Biochemist: The target is a heavy metal-responsive transcriptional regulator from Algiphilus.

Target sequence: MPKATIGQIARASGVAVETIRYYERAGLLPTPARSAGGYRLFPDGTVARLHFIQRAKRLGFTLDEVQRLLSLADNRAASSAVRALAAEKLKGIEGRLRDLQRMRDALAALISDCDGQGSTAACPIIHALADNAHGTAVVDAPEATRPRT

Starting minibinder: PSEEARRAIARRAEDLRRALRDGTPEERDRAHMALARLLWDNNVNVEDDPEISALLRVYDDAPDARERAQ

In silico complex, binder last:
């Protein structure tokens, strides 16, 4: 089976050596074998694994979630386990969308109350932020989470 | 990434540098994971960020025998 050094993997994948090293330390890559000279030798399929990791990162999976995905794939787990993990992720994304929509609506309401005239001393937006959430404060409470919880 | 995130990454890279020089294996693993999570959480693509890439090249130049596995 062909084996490749970290430099060869980096060139073939377009992933920086530093990124490959931290993925290895984070447990996303299998522990490489060592050459007679002590260099890491990565197995066939490492480039494909790196691309899998990068695509999952772009979809917003956390480091721990990608670890779980790789573990399931490595153990040939049932597709239902992978589907469940993806569904959990989707549910989280939908929650964040709802939170962003509430934030958009609250800010839009504050802007609607301000005609853009006068000083900041009379500005409804400044007053709402200084005191408490004006009129739309209710939308700030329910989920108790910020983006990235 | 924001300037605040960049400063945090630089600090964690320095922490890793110290752990590679003087740390136990456990301290080095913790430093690696702390930096990895920070890069990941800030959606850093090292290939596309010369400043971050430069910070991480200190890792490649570490003289510590315990980290010469290349």
């Amino acid at each position: 089976m062909p084996k490749a050094t970290i430099g060869q993997i980096a060139r073939a994948s377009g992933v920086a050596v530093e990124t490959i090293r931290y993925y290895e330390r984070a447990g996303l890559l299998p522990t490489p074998a060592r050459s007679a000279g002590g260099y890491r030798l990565f197995p066939d399929g490492t480039v494909a694994r790196l691309h899998f990791i990068q695509r999952a990162k772009r979809l917003g999976f956390t480091l721990d979630e990608v670890q779980r995905l790789l573990s399931l794939a490595d153990n040939r787990a049932a597709s239902s386990a992978v589907r469940a993990l993806a569904a959990e992720k989707l549910k989280g994304i939908e929650g964040r969308l709802r939170d962003l929509q509430r934030m958009r609506d609250a800010l839009a309401a504050l802007i609607s109350d301000c005609d853009g005239q006068g000083s900041t001393a009379a500005c409804p937006i400044i007053h709402a932020l200084a005191d408490n959430a004006h009129g739309t404060a209710v939308v700030d409470a329910p989920e108790a989470t910020r983006p990235r919880t | 990434p924001s300037e605040e995130a960049r400063r945090a990454i630089a600090r964690r890279a320095e922490d890793l540098r110290r752990a590679l020089r003087d740390g136990t294996p456990e301290e080095r693993d913790r430093a690696h994971m702390a930096l990895a999570r920070l890069l990941w959480d800030n959606n850093v693509n090292v290939e596309d960020d010369p400043e971050i890439s430069a910070l991480l090249r200190v890792y490649d130049d570490a003289p510590d025998a315990r980290e010469r596995a290349q």

All structures and binding outcomes here are computed predictions, not measurements.

How should the binder's Trp40 to Leu mutant rank against the starting design?

Structural biologist: Below it in predicted binding. Trp40, on helix 2, nestles among the target's Tyr23, Leu28, Ile53, Lys57, Thr62, Leu63 and Val66 and hydrogen-bonds to its Phe61 backbone. With leucine, no reliable binding arrangement emerges, perhaps because it is too small for this largely hydrophobic pocket. The starting design remains the template, the best so far.

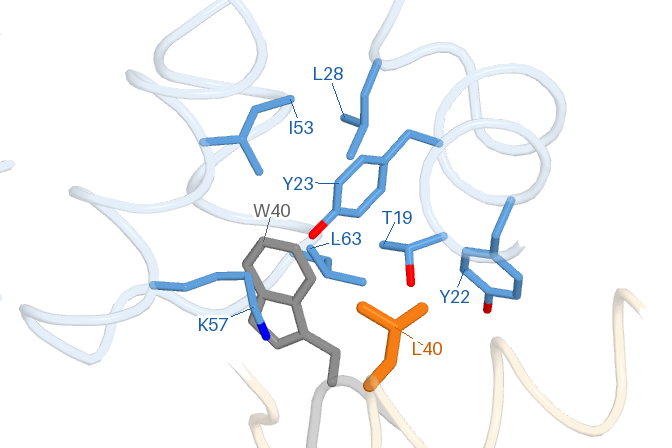
Trp40 to Leu, with the old side chain gray, the new one orange, and target residues including Tyr23, Ile53 and Leu63 blue. Only one of the repeated predictions is pictured each time, with dashes for its possible hydrogen bonds; the text follows the consensus of the predictions, so the two can differ.

Biochemist: Does His32 to Phe make the binder stick better?

Structural biologist: Yes, predicted binding improves greatly. His32, on helix 2, touches only target Arg25, whereas phenylalanine lies against target Tyr22, Arg25 and Ala26. A larger, nonpolar ring probably suits that patch. The binder also shifts, bringing its Val46 against target Tyr22. This becomes the template.

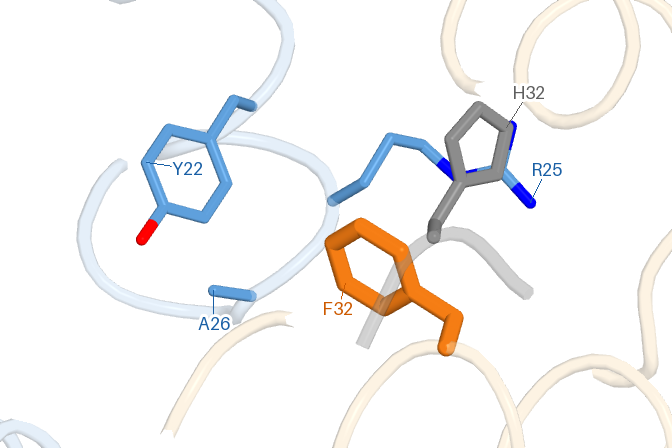
His32 to Phe, beside target Tyr22, Arg25 and Ala26.

Biochemist: With Leu39 to Val and Asp60 to Glu together, is the binder stronger or weaker?

Structural biologist: Weaker, by prediction, so neither is kept. On helix 2, valine rests against target Tyr22, which leucine only grazes. On helix 3, Asp60 forms salt bridges with target Arg25 and Arg40, while the longer glutamate pairs with target Arg21 instead. That trade may be costly, but this mutant cannot separate the substitutions.

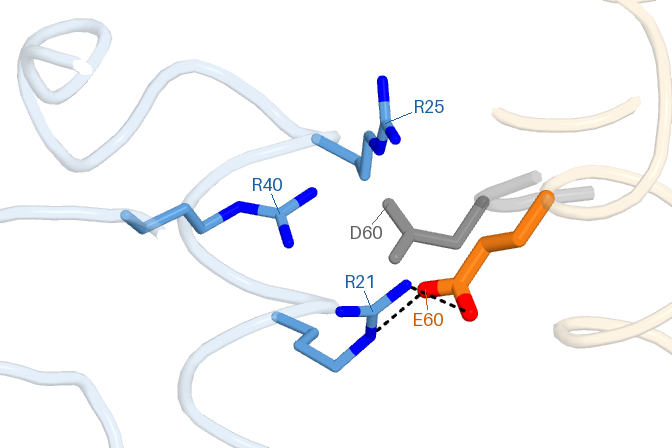
Asp60 to Glu, with target Arg21, Arg25 and Arg40.

Biochemist: How does Trp40 to Arg change affinity?

Structural biologist: It is expected to fall sharply, so tryptophan stays. The binder can no longer be placed with confidence. Burying a charge in the greasy pocket that tryptophan fills, beside the target's positive Lys57, is probably unfavorable.

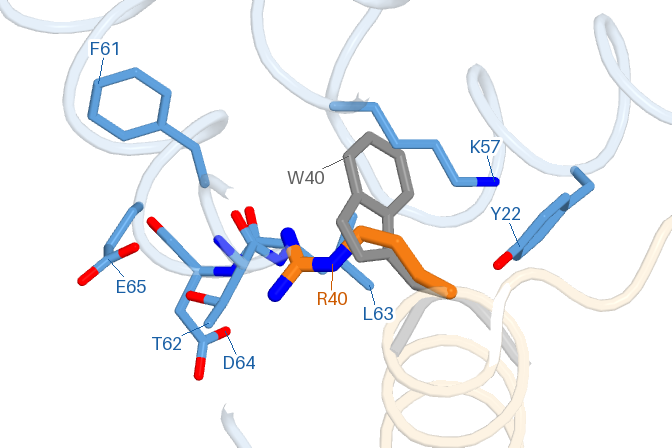
Trp40 to Arg, laid onto the template's pose, near target Lys57, Phe61 and Leu63.

Biochemist: Does Asp41 to Phe weaken binding?

Structural biologist: No, modelled binding looks unaffected, and the template stands. Asp41, on helix 2, only brushes target Thr62 and Leu63, and phenylalanine finds no lasting contact. A hydrophobic ring seems to add little without a surface to cover.

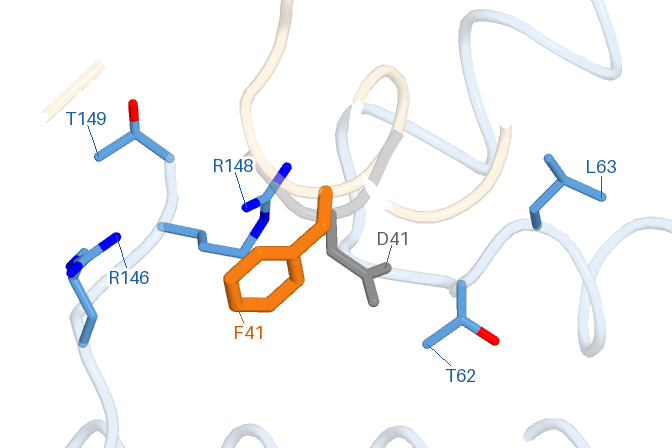
Asp41 to Phe, with target residues including Thr62 and Leu63.

Biochemist: Where does Trp40 to Arg plus Glu47 to Asp rank against the template?

Structural biologist: Far below it in predicted binding, so both are dropped. In the template, Trp40 fills its pocket while the loop residue Glu47 touches target Ala16 and Glu18 and hydrogen-bonds to target Thr19. The mutant has no dependable pose. Arginine alone already causes a large loss, so the effect of shortening Glu47 is unknown.

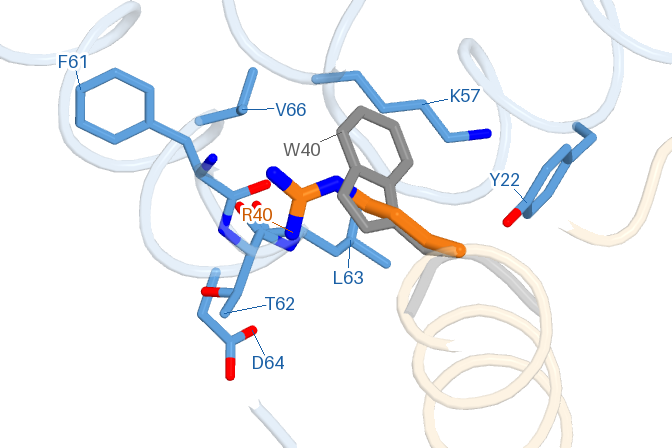
Trp40 to Arg in the double mutant, laid onto the template's pose, near target Lys57, Leu63 and Val66.

Biochemist: Would Arg37 to Leu give a better grip?

Structural biologist: No, computed binding is much worse, and arginine stays. From helix 2, Arg37 lies against target Asp64 and forms a salt bridge with it. Leucine leaves the binder's placement uncertain, plausibly because it offers that carboxylate neither a charge nor a hydrogen bond.

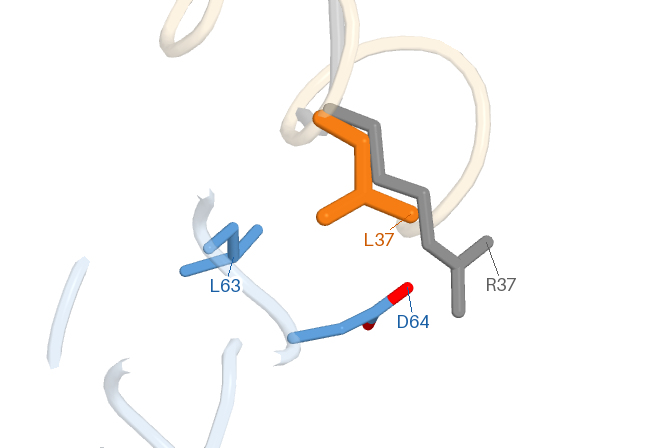
Arg37 to Leu, laid onto the template's pose, beside target Leu63 and Asp64.

Biochemist: Would you call Tyr59 to Ala stronger or weaker?

Structural biologist: Neither; predicted binding is comparable, and the template is unchanged. Tyr59, on helix 3, meets target Arg25 through packing and through side-chain and backbone hydrogen bonds. Alanine keeps only the backbone bond, and the binder's Asp60 also lets go of that arginine. The contacts don't explain why this costs so little.

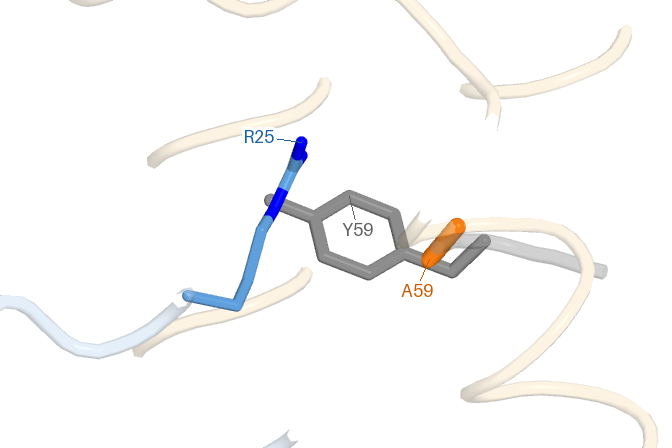
Tyr59 to Ala, beside target Arg25.

Biochemist: What does Ala36 to Met do to affinity?

Structural biologist: It lowers predicted affinity greatly, so alanine stays. Ala36, on helix 2, sits against target Tyr22 and makes a backbone hydrogen bond to it. Methionine still touches the tyrosine but loses that bond, and the binder shifts, pulling its Phe32 off target Arg25 and Ala26. There seems to be room only for something small.

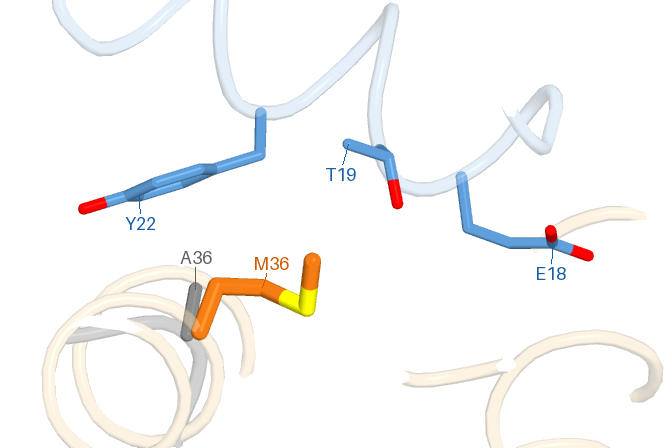
Ala36 to Met, with the old binder laid onto the new pose, near target Glu18, Thr19 and Tyr22.

Biochemist: Is binding weakened by Pro63 to Val?

Structural biologist: No, it is predicted to strengthen. Pro63, on helix 3, has no persistent target contact, whereas valine leans on target Arg25. Salt bridges form from binder Asp64 to target Arg34 and from binder Glu67 to target Arg25, although binder Tyr59 loses its hydrogen bonds to Arg25. Removing proline may also steady the helix. This becomes the template.

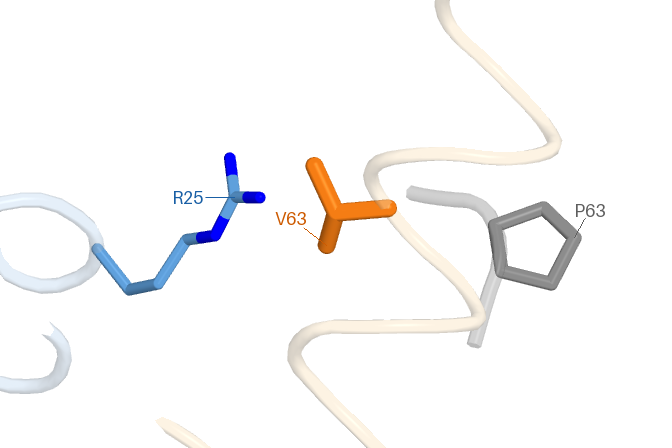
Pro63 to Val, beside target Arg25.

Biochemist: How does Arg37 to His rank?

Structural biologist: Level with the template in modelled binding, so it isn't adopted. Histidine replaces the salt bridge to target Asp64 with a hydrogen bond and also touches target Leu63. Given the leucine result, a polar link to that aspartate seems to matter more than a full charge.

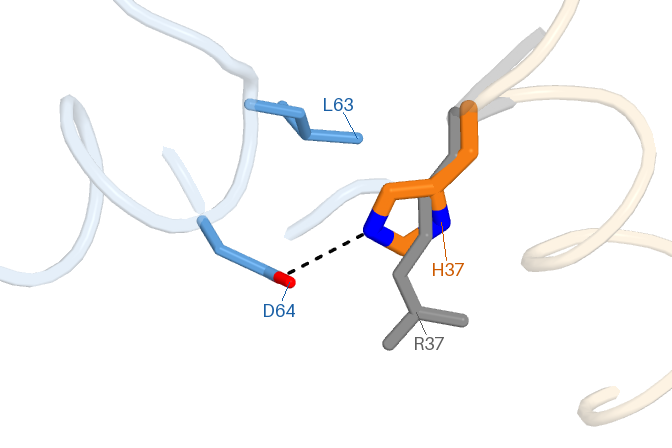
Arg37 to His, with target Leu63 and Asp64.

Biochemist: Do Phe32 to Glu and Arg37 to Asn together help the binder stick?

Structural biologist: No, they make predicted binding far worse, and neither is kept. Glutamate retains phenylalanine's contact with target Arg25 but loses target Tyr22 and Ala26. The short asparagine scarcely reaches target Asp64, and that salt bridge disappears. Either loss, or both, could be responsible.

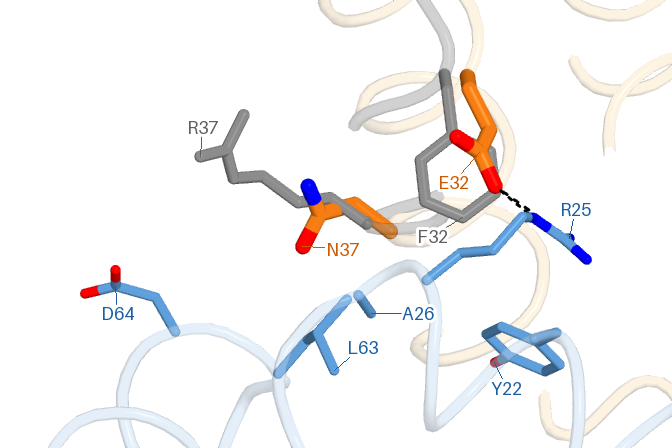
Phe32 to Glu and Arg37 to Asn, with target Tyr22, Arg25, Ala26, Leu63 and Asp64.

Biochemist: Is Phe32 to Val a stronger or weaker binder?

Structural biologist: Much weaker, as modelled, so phenylalanine stays. Its ring spans target Tyr22, Arg25 and Ala26, while valine holds no consistent contact. Hydrophobicity alone appears insufficient without the ring's reach.

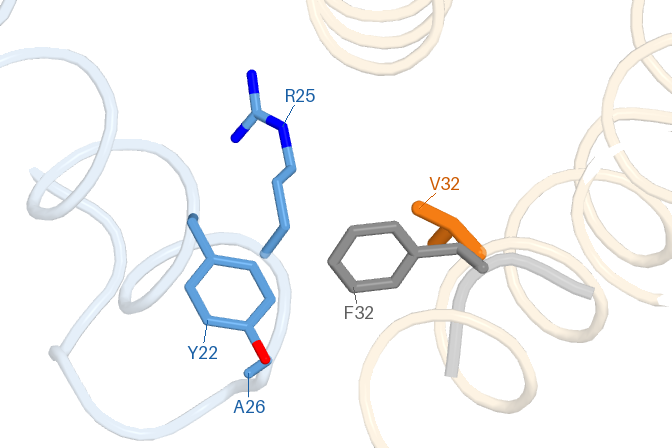
Phe32 to Val, with target Tyr22, Arg25 and Ala26.

Biochemist: How does Val46 to Tyr affect affinity?

Structural biologist: It probably lowers it, according to the prediction, so the template stands. Val46, in the loop, fits against target Glu18 and Tyr22. Tyrosine keeps the Tyr22 contact and hydrogen-bonds to the backbone of target Glu18 and Thr19. However, binder Glu47 loses target Ala16 and Thr19, and binder Trp40 loses its backbone bond to Tyr22. The added bulk may cost its neighbors more than it gains.

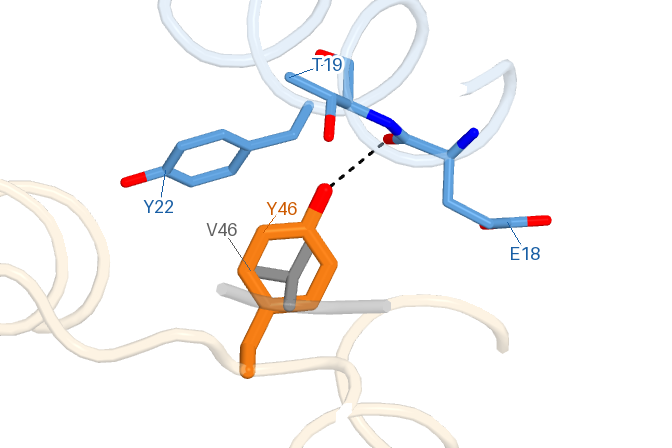
Val46 to Tyr, with target Glu18, Thr19 and Tyr22.

Biochemist: Does Leu56 to Arg weaken binding?

Structural biologist: Yes, the predicted loss is large, and leucine stays. From helix 3, Leu56 presses against target Tyr22, whereas the arginine mutant settles into no trustworthy pose. A long, charged side chain probably disrupts the nonpolar packing around that ring.

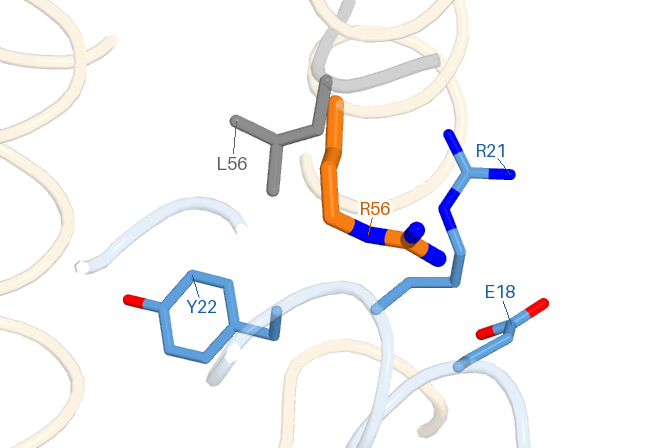
Leu56 to Arg, with target Glu18, Arg21 and Tyr22.

Biochemist: Where does Leu39 to Val rank on its own?

Structural biologist: Level with the template in computed binding, so it isn't carried forward. Valine again turns a glancing contact with target Tyr22 into a fuller one, without evident benefit. That points to Asp60 to Glu as the liability in the earlier pair, though the template has since changed.

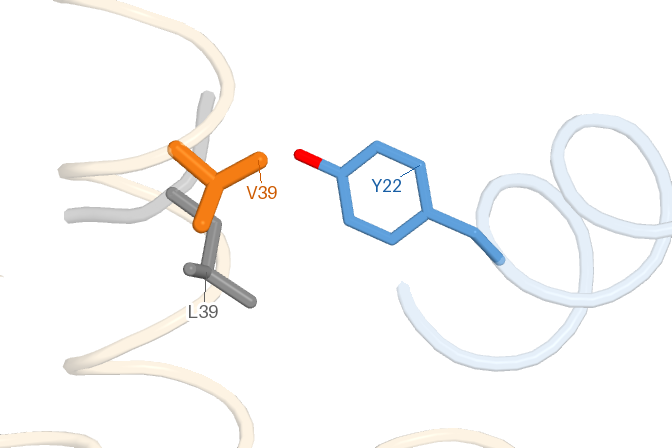
Leu39 to Val, beside target Tyr22.

Biochemist: Do Trp40 to Phe and Asn43 to Asp together make the binder stick better?

Structural biologist: Yes, predicted binding improves, and both are kept. Phenylalanine loses tryptophan's hydrogen bonds to target Tyr22 and Phe61 but contacts the same pocket lining, suggesting that aromatic bulk is what counts there. In the loop, Asn43 hardly reaches target Lys57, whereas aspartate lies against it and forms a salt bridge. Neither substitution appears alone, so neither can take the credit.

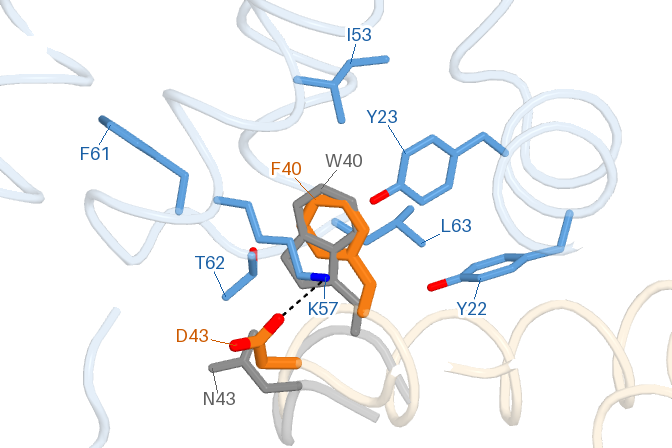
Trp40 to Phe and Asn43 to Asp, with target residues including Tyr23, Ile53, Lys57 and Leu63.

Biochemist: Which design is best overall?

Structural biologist: The one combining His32 to Phe, Pro63 to Val, Trp40 to Phe and Asn43 to Asp. It is predicted to bind far better than the start, with a confidently modelled interface.

Its sequence: PSEEARRAIARRAEDLRRALRDGTPEERDRAFMALARLLFDNDVNVEDDPEISALLRVYDDAVDARERAQ

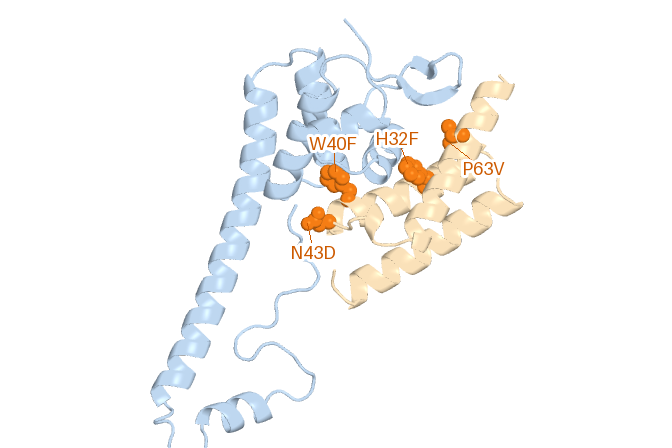
The final complex, with the target pale blue, the binder pale orange, and side chains that differ from the start as orange spheres.

Biochemist: What does this target want from a binder?

Structural biologist: The predictions favor two aromatic anchors on helix 2: phenylalanine or tryptophan at 40, in the pocket around target Tyr23, Ile53 and Leu63, and phenylalanine at 32, across target Tyr22, Arg25 and Ala26. They also favor snug nonpolar packing around Tyr22 from the binder's small Ala36, compact Val46 and Leu56.

Around that core, binder position 37 does best with a polar partner for target Asp64, either arginine or histidine. The best design sets its Asp43 against target Lys57, while its Asp60, Asp64 and Glu67 face the target's cluster of Arg25, Arg34 and Arg40, with its Val63 resting on Arg25. Binder positions 39, 41 and 59 tolerate the substitutions tried.

The predictions argue against leucine or arginine at 40, valine at 32, leucine at 37, extra bulk at 36 or 46, arginine at 56, proline at 63 and, less certainly, glutamate at 60.